User: What is the target, and where is its site?

Expert: It is an acyl carrier protein from Paenibacillus, possibly just one domain. The site combines helix and loop residues, mixing hydrophobic and charged side chains.

User: The binder is an antibody Fv, numbered sequentially along each chain.

Target: MSHNEEMVIRIVQDVVLKLYKDKVTLQSKLRDHLGIDSINMIAIAAHLKEEGYDVISVSGEYDFATVETVKDIVDIINEMQPQV

Starting design: VH: QVQLVESGGGVVQPGRSLRLSCAASGFTFSSYHMHWVRQAPGKGLEWVALISKDGDEKYYADSVKGRFTISRDNSKNTVYLQVNTLRAEDTALYYCAREGGGDEHPQPGLLDYWGQGTLVTVSS VL: QSVLTQPPSVSAAPGQMVTISCSGSSSNPGYSAVSWYQHLPGTAPKLLIYDNNKRPSGIPDRFSGSKSGTSVTLGITGLQTGDEADYYCGTYGFKGNNVVFGGGTKLTVL

Co-folded model of the target and the binder:
Amino acid sequence: MSHNEEMVIRIVQDVVLKLYKDKVTLQSKLRDHLGIDSINMIAIAAHLKEEGYDVISVSGEYDFATVETVKDIVDIINEMQPQV
Amino acid sequence: QVQLVESGGGVVQPGRSLRLSCAASGFTFSSYHMHWVRQAPGKGLEWVALISKDGDEKYYADSVKGRFTISRDNSKNTVYLQVNTLRAEDTALYYCAREGGGDEHPQPGLLDYWGQGTLVTVSS
Amino acid sequence: QSVLTQPPSVSAAPGQMVTISCSGSSSNPGYSAVSWYQHLPGTAPKLLIYDNNKRPSGIPDRFSGSKSGTSVTLGITGLQTGDEADYYCGTYGFKGNNVVFGGGTKLTVL
């Protein structure tokens, strides 16, 4: 598992109910499988920004609200450079 | 090969208690969340309770909160439901069910294997 | 609390097709993926469909599921007399940490 995959899984785990934290995989659907709502998506974006990835950037190139799976988040991160 | 066998049902008067048991076999019991579901005569399925795989978290339907207690003993591969202060509306066939997932992804609340049920009759 | 609404009954002749609807309340963020259960008289309920549209091993492809928003449908083609049963949709409510079932649909094969 890559560094970015591990990082994103840990960030998602921090917002998932304790009952389902160990069910977080790259294939997990954020809403259907993990119960991630819009508030939780905001929290995930904030954690990613702390790691240097402003996914809600001023460039407007990514629509973070449309992602479906944990892997979709990783794919976004893999196309970015960490901000200094 | 997965089997769930419920026991402990019976006929009791209102206000009395029973302890229901569910013996599990054919899978690694400690890896699975477990549920109780009931069906009253002539009615649909009603979810009753959920216990996490390690026993740390327990959740109940509003209709049974404060009266029923779910527990498990992973060394005995058994889930329990203590049913206290029984009422006429608690009369039902009580099923034990395993929370599983399809071959691809786990799903919360997916009940992939069920027992045959144990009957609780509350008669005044 | 969210309620899953199903028709109380449906019927069709052998060889025909039927659909069974399951529609949720407006509480969309509280729903997980939908499952379907077949409950034959005198037996344990059986998982028929999971993850909205997937079949467990051993379930024939004449059973199908679909989901659009809070509205889900079970389809059964090539009806057989052995399909006569009660059918329930189910989902998980993340906000209440509870399983929610539909009221059930009795299928009669005439």

Expert: All structures and outcomes here are computed predictions about the interface, not measurements. Each step mutates the incumbent, the best design so far.

User: VL G96 in CDR-L3 has no steady target contact. True or false: VL G96->R would favor binding.

Expert: True, as predicted, and it becomes the incumbent. The arginine makes no steady contact either, so any benefit is probably indirect. Elsewhere, VH E99 gains a salt bridge to target K23, while VL K67 loses its bridge to target D32.

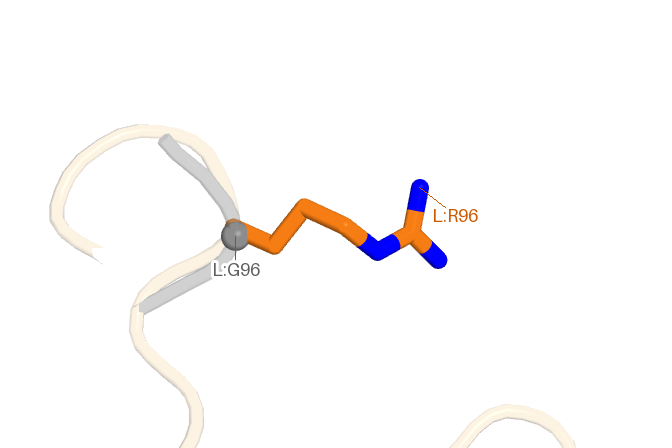
VL G96->R, with no target residue near enough to draw; close-ups show old side chains gray, new ones orange and target residues blue. Dashes in these pictures mark polar contacts in a single prediction; a bond that most other predictions lack is treated as absent in the text.

User: VL D51 in CDR-L2 forms a salt bridge with target K29 and hydrogen-bonds to target H33. Claim: VL D51->Q binds about equally.

Expert: False; predicted binding is far worse, and the variant cannot be placed reliably. Glutamine is longer and neutral, and either difference could matter.

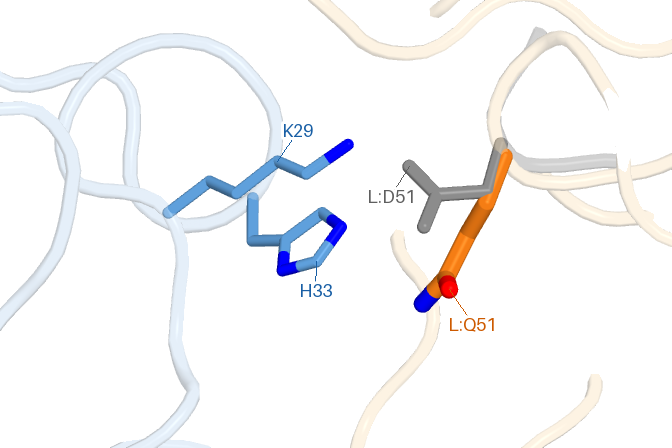
VL D51->Q laid onto the earlier pose, with target K29 and H33.

User: VH H105 in CDR-H3 grazes target K23. What does VH H105->F do to binding?

Expert: Predicted binding strengthens, so the mutation is kept. The residue now hydrogen-bonds to target K23, but through its backbone, which leaves the ring's role unclear. The VL K67 salt bridge returns and the VH E99 one disappears.

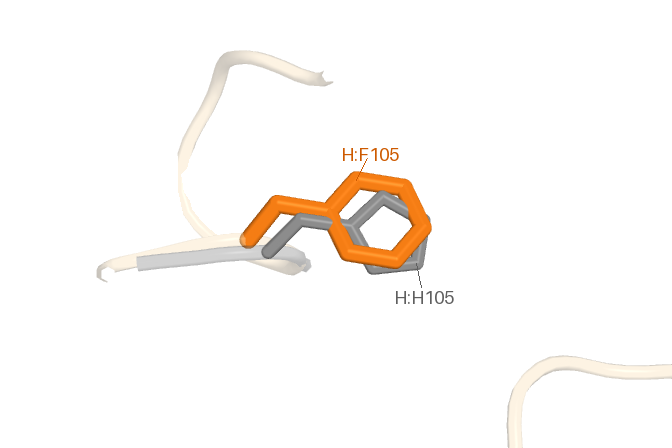
VH H105->F, with no target residue within drawing range.

User: VL Y31 in CDR-L1 brushes target R31. True or false: VL Y31->R would favor binding.

Expert: False; it is predicted to disfavor binding. The two arginines sit close together and probably repel.

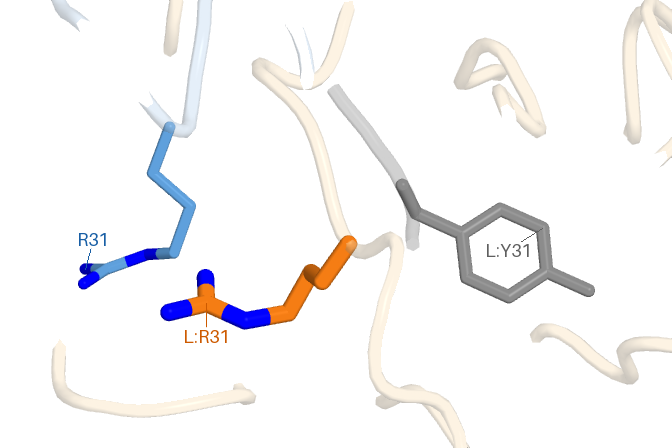
VL Y31->R beside target R31.

User: VL Y92 in CDR-L3 rests against target Y20. Claim: VL Y92->L binds about equally.

Expert: False; it is predicted to bind far worse, with no dependable pose. Leucine is hydrophobic but probably cannot replace the broad aromatic face.

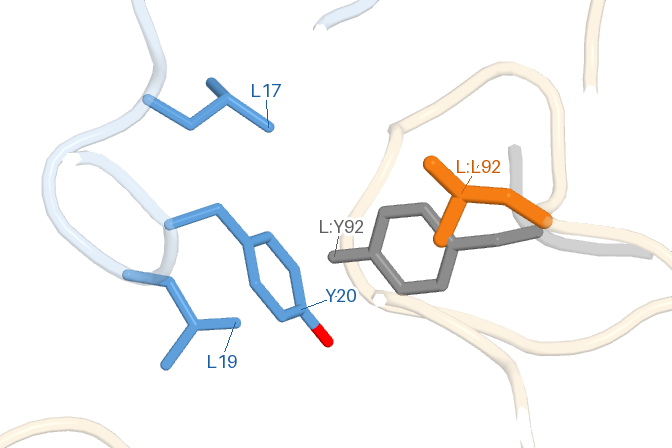
VL Y92->L laid onto the earlier pose, with target L17, L19 and Y20.

User: VH H33 in CDR-H1 lies against target L19 and Y20 and hydrogen-bonds to the L19 backbone. What follows from VH H33->I?

Expert: Predicted binding is essentially unchanged, so histidine stays. Isoleucine loses the hydrogen bond but touches both residues, suggesting that fit matters more here.

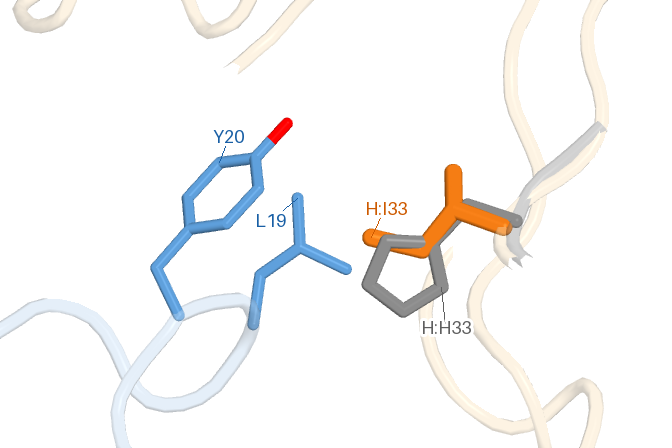
VH H33->I with target L19 and Y20.

User: VL S26 in CDR-L1 makes a backbone hydrogen bond to target R31. True or false: VL S26->L would favor binding.

Expert: False; modelled binding is about the same, and serine remains. Leucine has no lasting target contact, so that bond seems dispensable.

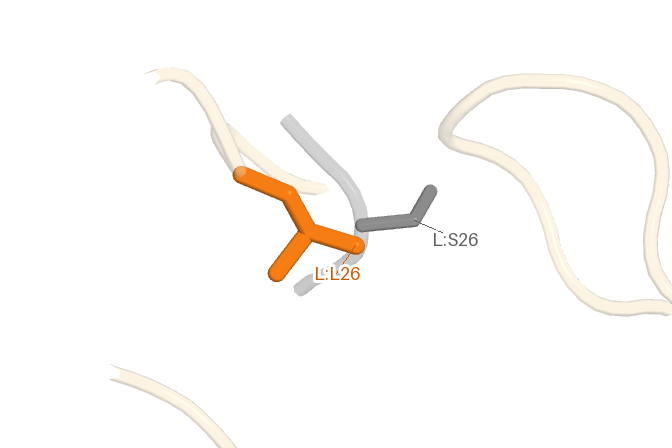
VL S26->L, with no target residue close enough to show.

User: Back to VL D51, which engages target K29 and H33. Claim: VL D51->S binds about equally.

Expert: False; predicted binding is far worse. Serine keeps a hydrogen bond to target H33 but loses the K29 salt bridge, and the VL K67 bridge goes too. With both neutral replacements faring badly, the negative charge probably matters.

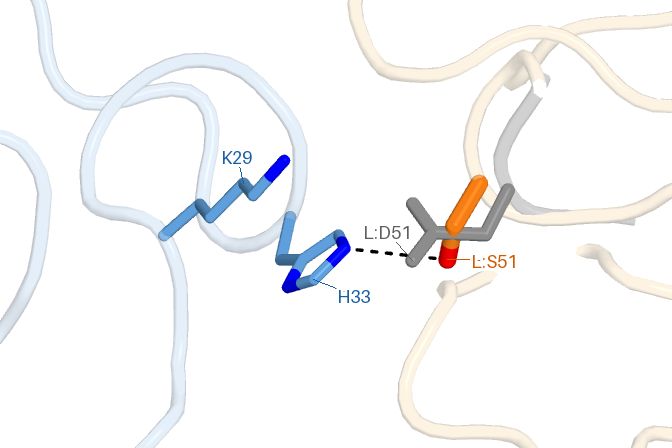
VL D51->S with target K29 and H33.

User: VH E99 in CDR-H3 lies against target Y20 and hydrogen-bonds to it. How does VH E99->Y affect binding?

Expert: Predicted binding weakens. Tyrosine still touches target Y20 but loses the hydrogen bond, and VH H33 loses contact with that ring. Glutamate probably suits its hydroxyl better.

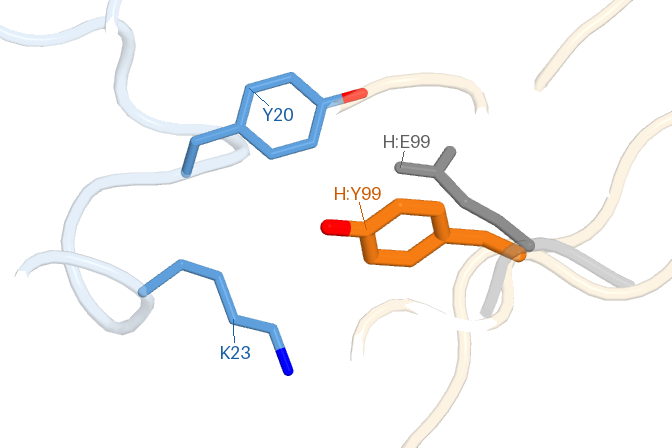
VH E99->Y with target Y20 and K23.

User: VH H33 still contacts target L19 and Y20. True or false: VH H33->W would favor binding.

Expert: False; the prediction is much worse. The pose shifts, tryptophan meets target L19 and K23, and both it and VH E99 lose target Y20. Since isoleucine is tolerated, bulk is the likely problem.

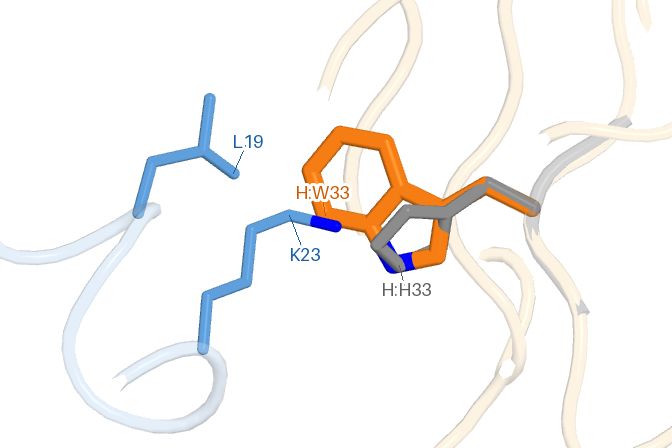
VH H33->W with target L19 and K23, the old binder laid onto the new pose.

User: VH G100 in CDR-H3 just reaches target K23. Claim: VH G100->N binds about equally.

Expert: True, in the prediction, so glycine stays. A backbone hydrogen bond to target K23 appears while the VL K67 salt bridge is lost, perhaps an even trade.

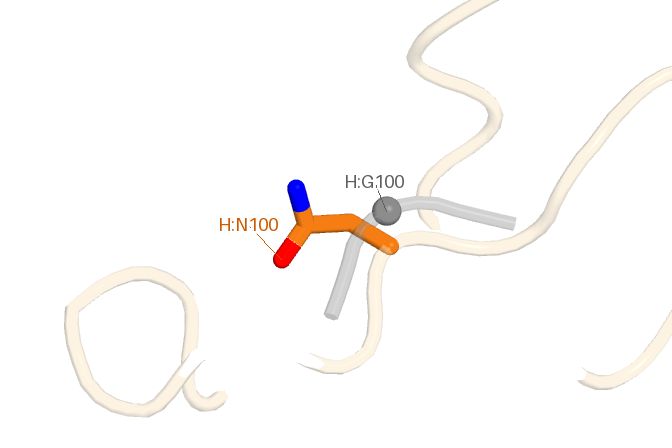
VH G100->N, with no target residue near enough to draw.

User: VH Q107 in CDR-H3 lightly touches target K23 and H33. What consequence does VH Q107->H have?

Expert: Predicted binding becomes stronger, making this the incumbent. Histidine only skims target H33, so its own contacts don't explain the gain. Elsewhere, VH H33 reaches target K23 and VH Y59 meets target L19, although the VH F105 hydrogen bond and VL K67 salt bridge are lost.

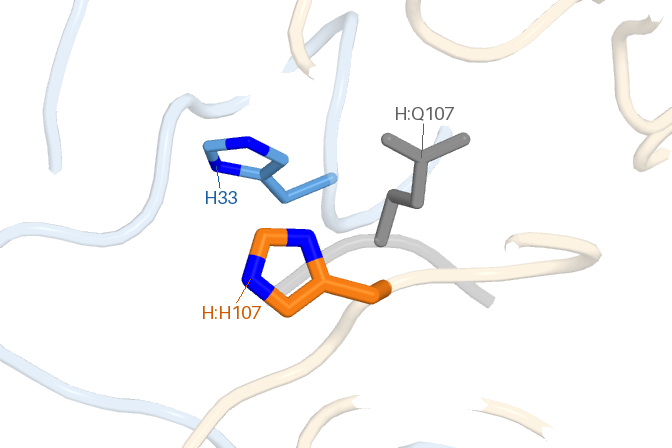
VH Q107->H beside target H33.

User: VL A33 in CDR-L1 sits against target D32, their backbones hydrogen-bonded. True or false: VL A33->D would favor binding.

Expert: False; predicted binding falls sharply. Aspartate gains a salt bridge to target K29, but the backbone bond is lost and its charge lies beside target D32. Those costs probably outweigh the bridge.

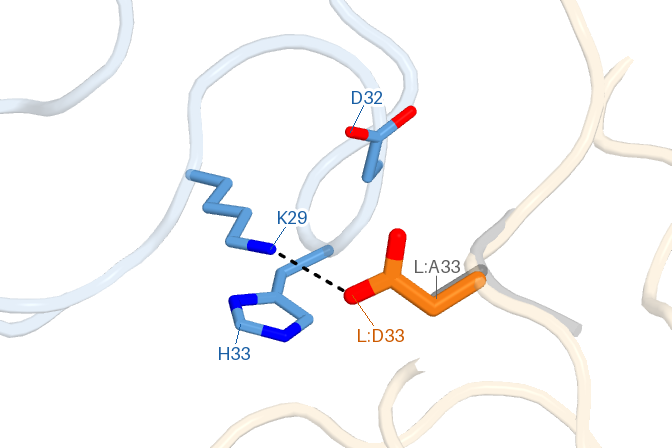
VL A33->D with target K29, D32 and H33.

User: VL F94 in CDR-L3 covers target L17, H33, L34 and G35. Claim: VL F94->E binds about equally.

Expert: False; it is predicted to be far worse, and no trustworthy pose emerges. A charge is probably costly against this largely hydrophobic patch.

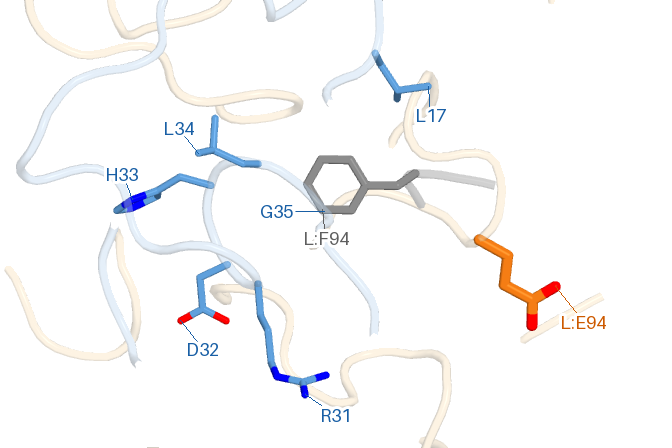
VL F94->E laid onto the earlier pose, with target L17, R31, D32, H33, L34 and G35.

User: VH G109 in CDR-H3 grazes target Y20. What happens with VH G109->E?

Expert: Predicted binding becomes much weaker. Glutamate finds no steady target partner, and VH H33 loses contact with target Y20 and K23. The loop may need glycine's small size or flexibility.

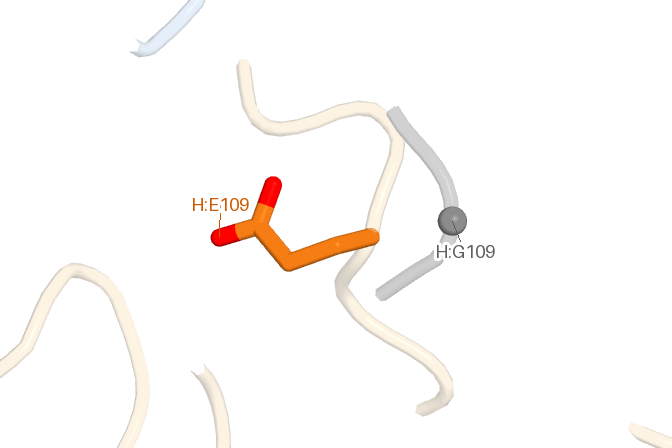
VH G109->E, with no target residue within drawing range.

User: VL S32 in CDR-L1 brushes target D32. True or false: VL S32->G would favor binding.

Expert: False; predicted binding hardly changes, and serine is retained. Glycine makes the same faint contact, so the hydroxyl apparently adds little.

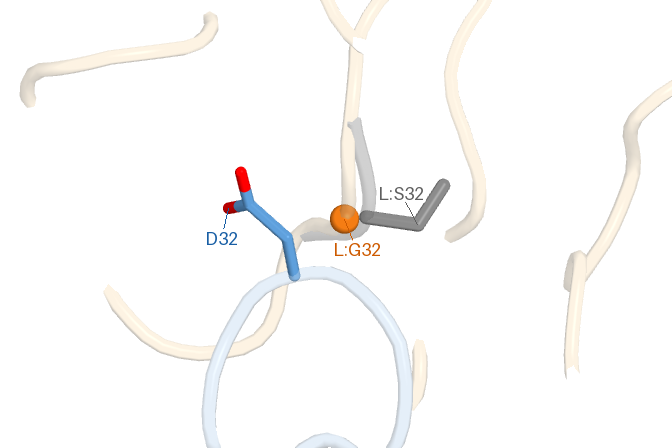
VL S32->G beside target D32.

User: VH L50 in CDR-H2 has marginal contact with target L19. Claim: VH L50->F binds about equally.

Expert: False; predicted binding is far worse, with no reliable placement. The larger ring may crowd target L19 and Y20.

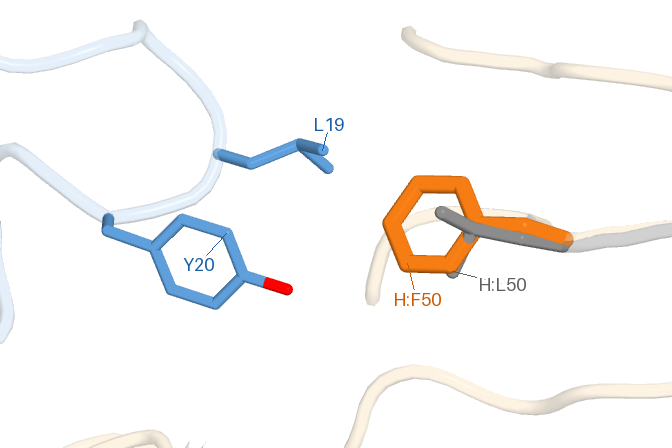
VH L50->F laid onto the earlier pose, with target L19 and Y20.

User: Which design is best overall?

Expert: The one carrying VL G96->R + VH H105->F + VH Q107->H. It is predicted to bind far better than the start, with a confidently modelled interface.

Final design: VH: QVQLVESGGGVVQPGRSLRLSCAASGFTFSSYHMHWVRQAPGKGLEWVALISKDGDEKYYADSVKGRFTISRDNSKNTVYLQVNTLRAEDTALYYCAREGGGDEFPHPGLLDYWGQGTLVTVSS VL: QSVLTQPPSVSAAPGQMVTISCSGSSSNPGYSAVSWYQHLPGTAPKLLIYDNNKRPSGIPDRFSGSKSGTSVTLGITGLQTGDEADYYCGTYGFKRNNVVFGGGTKLTVL

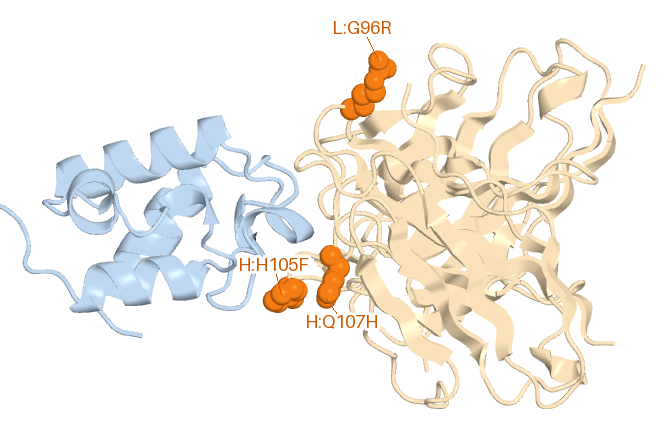
The final complex, target pale blue and binder pale orange, with side chains that differ from the start as orange spheres.

User: What does this target want from a binder?

Expert: The predictions favor aromatic VL Y92 against target Y20, a hydrogen-bonding glutamate at VH 99 for the same ring, and hydrophobic VL F94 over target L17 and L34. VH 33 takes a moderately sized side chain beside target L19. VL 51 prefers aspartate by target H33, although its salt bridge to K29 is absent from the final model. Small, neutral VL A33 suits the backbone contact with target D32.

They also favor VL R96, VH H107 and VH F105, the last of which ends up against target Q27, S28 and H33. They disfavor bulky rings at VH 33 and VH 50, glutamate at VH 109 or VL 94, and like charges beside target R31 or D32.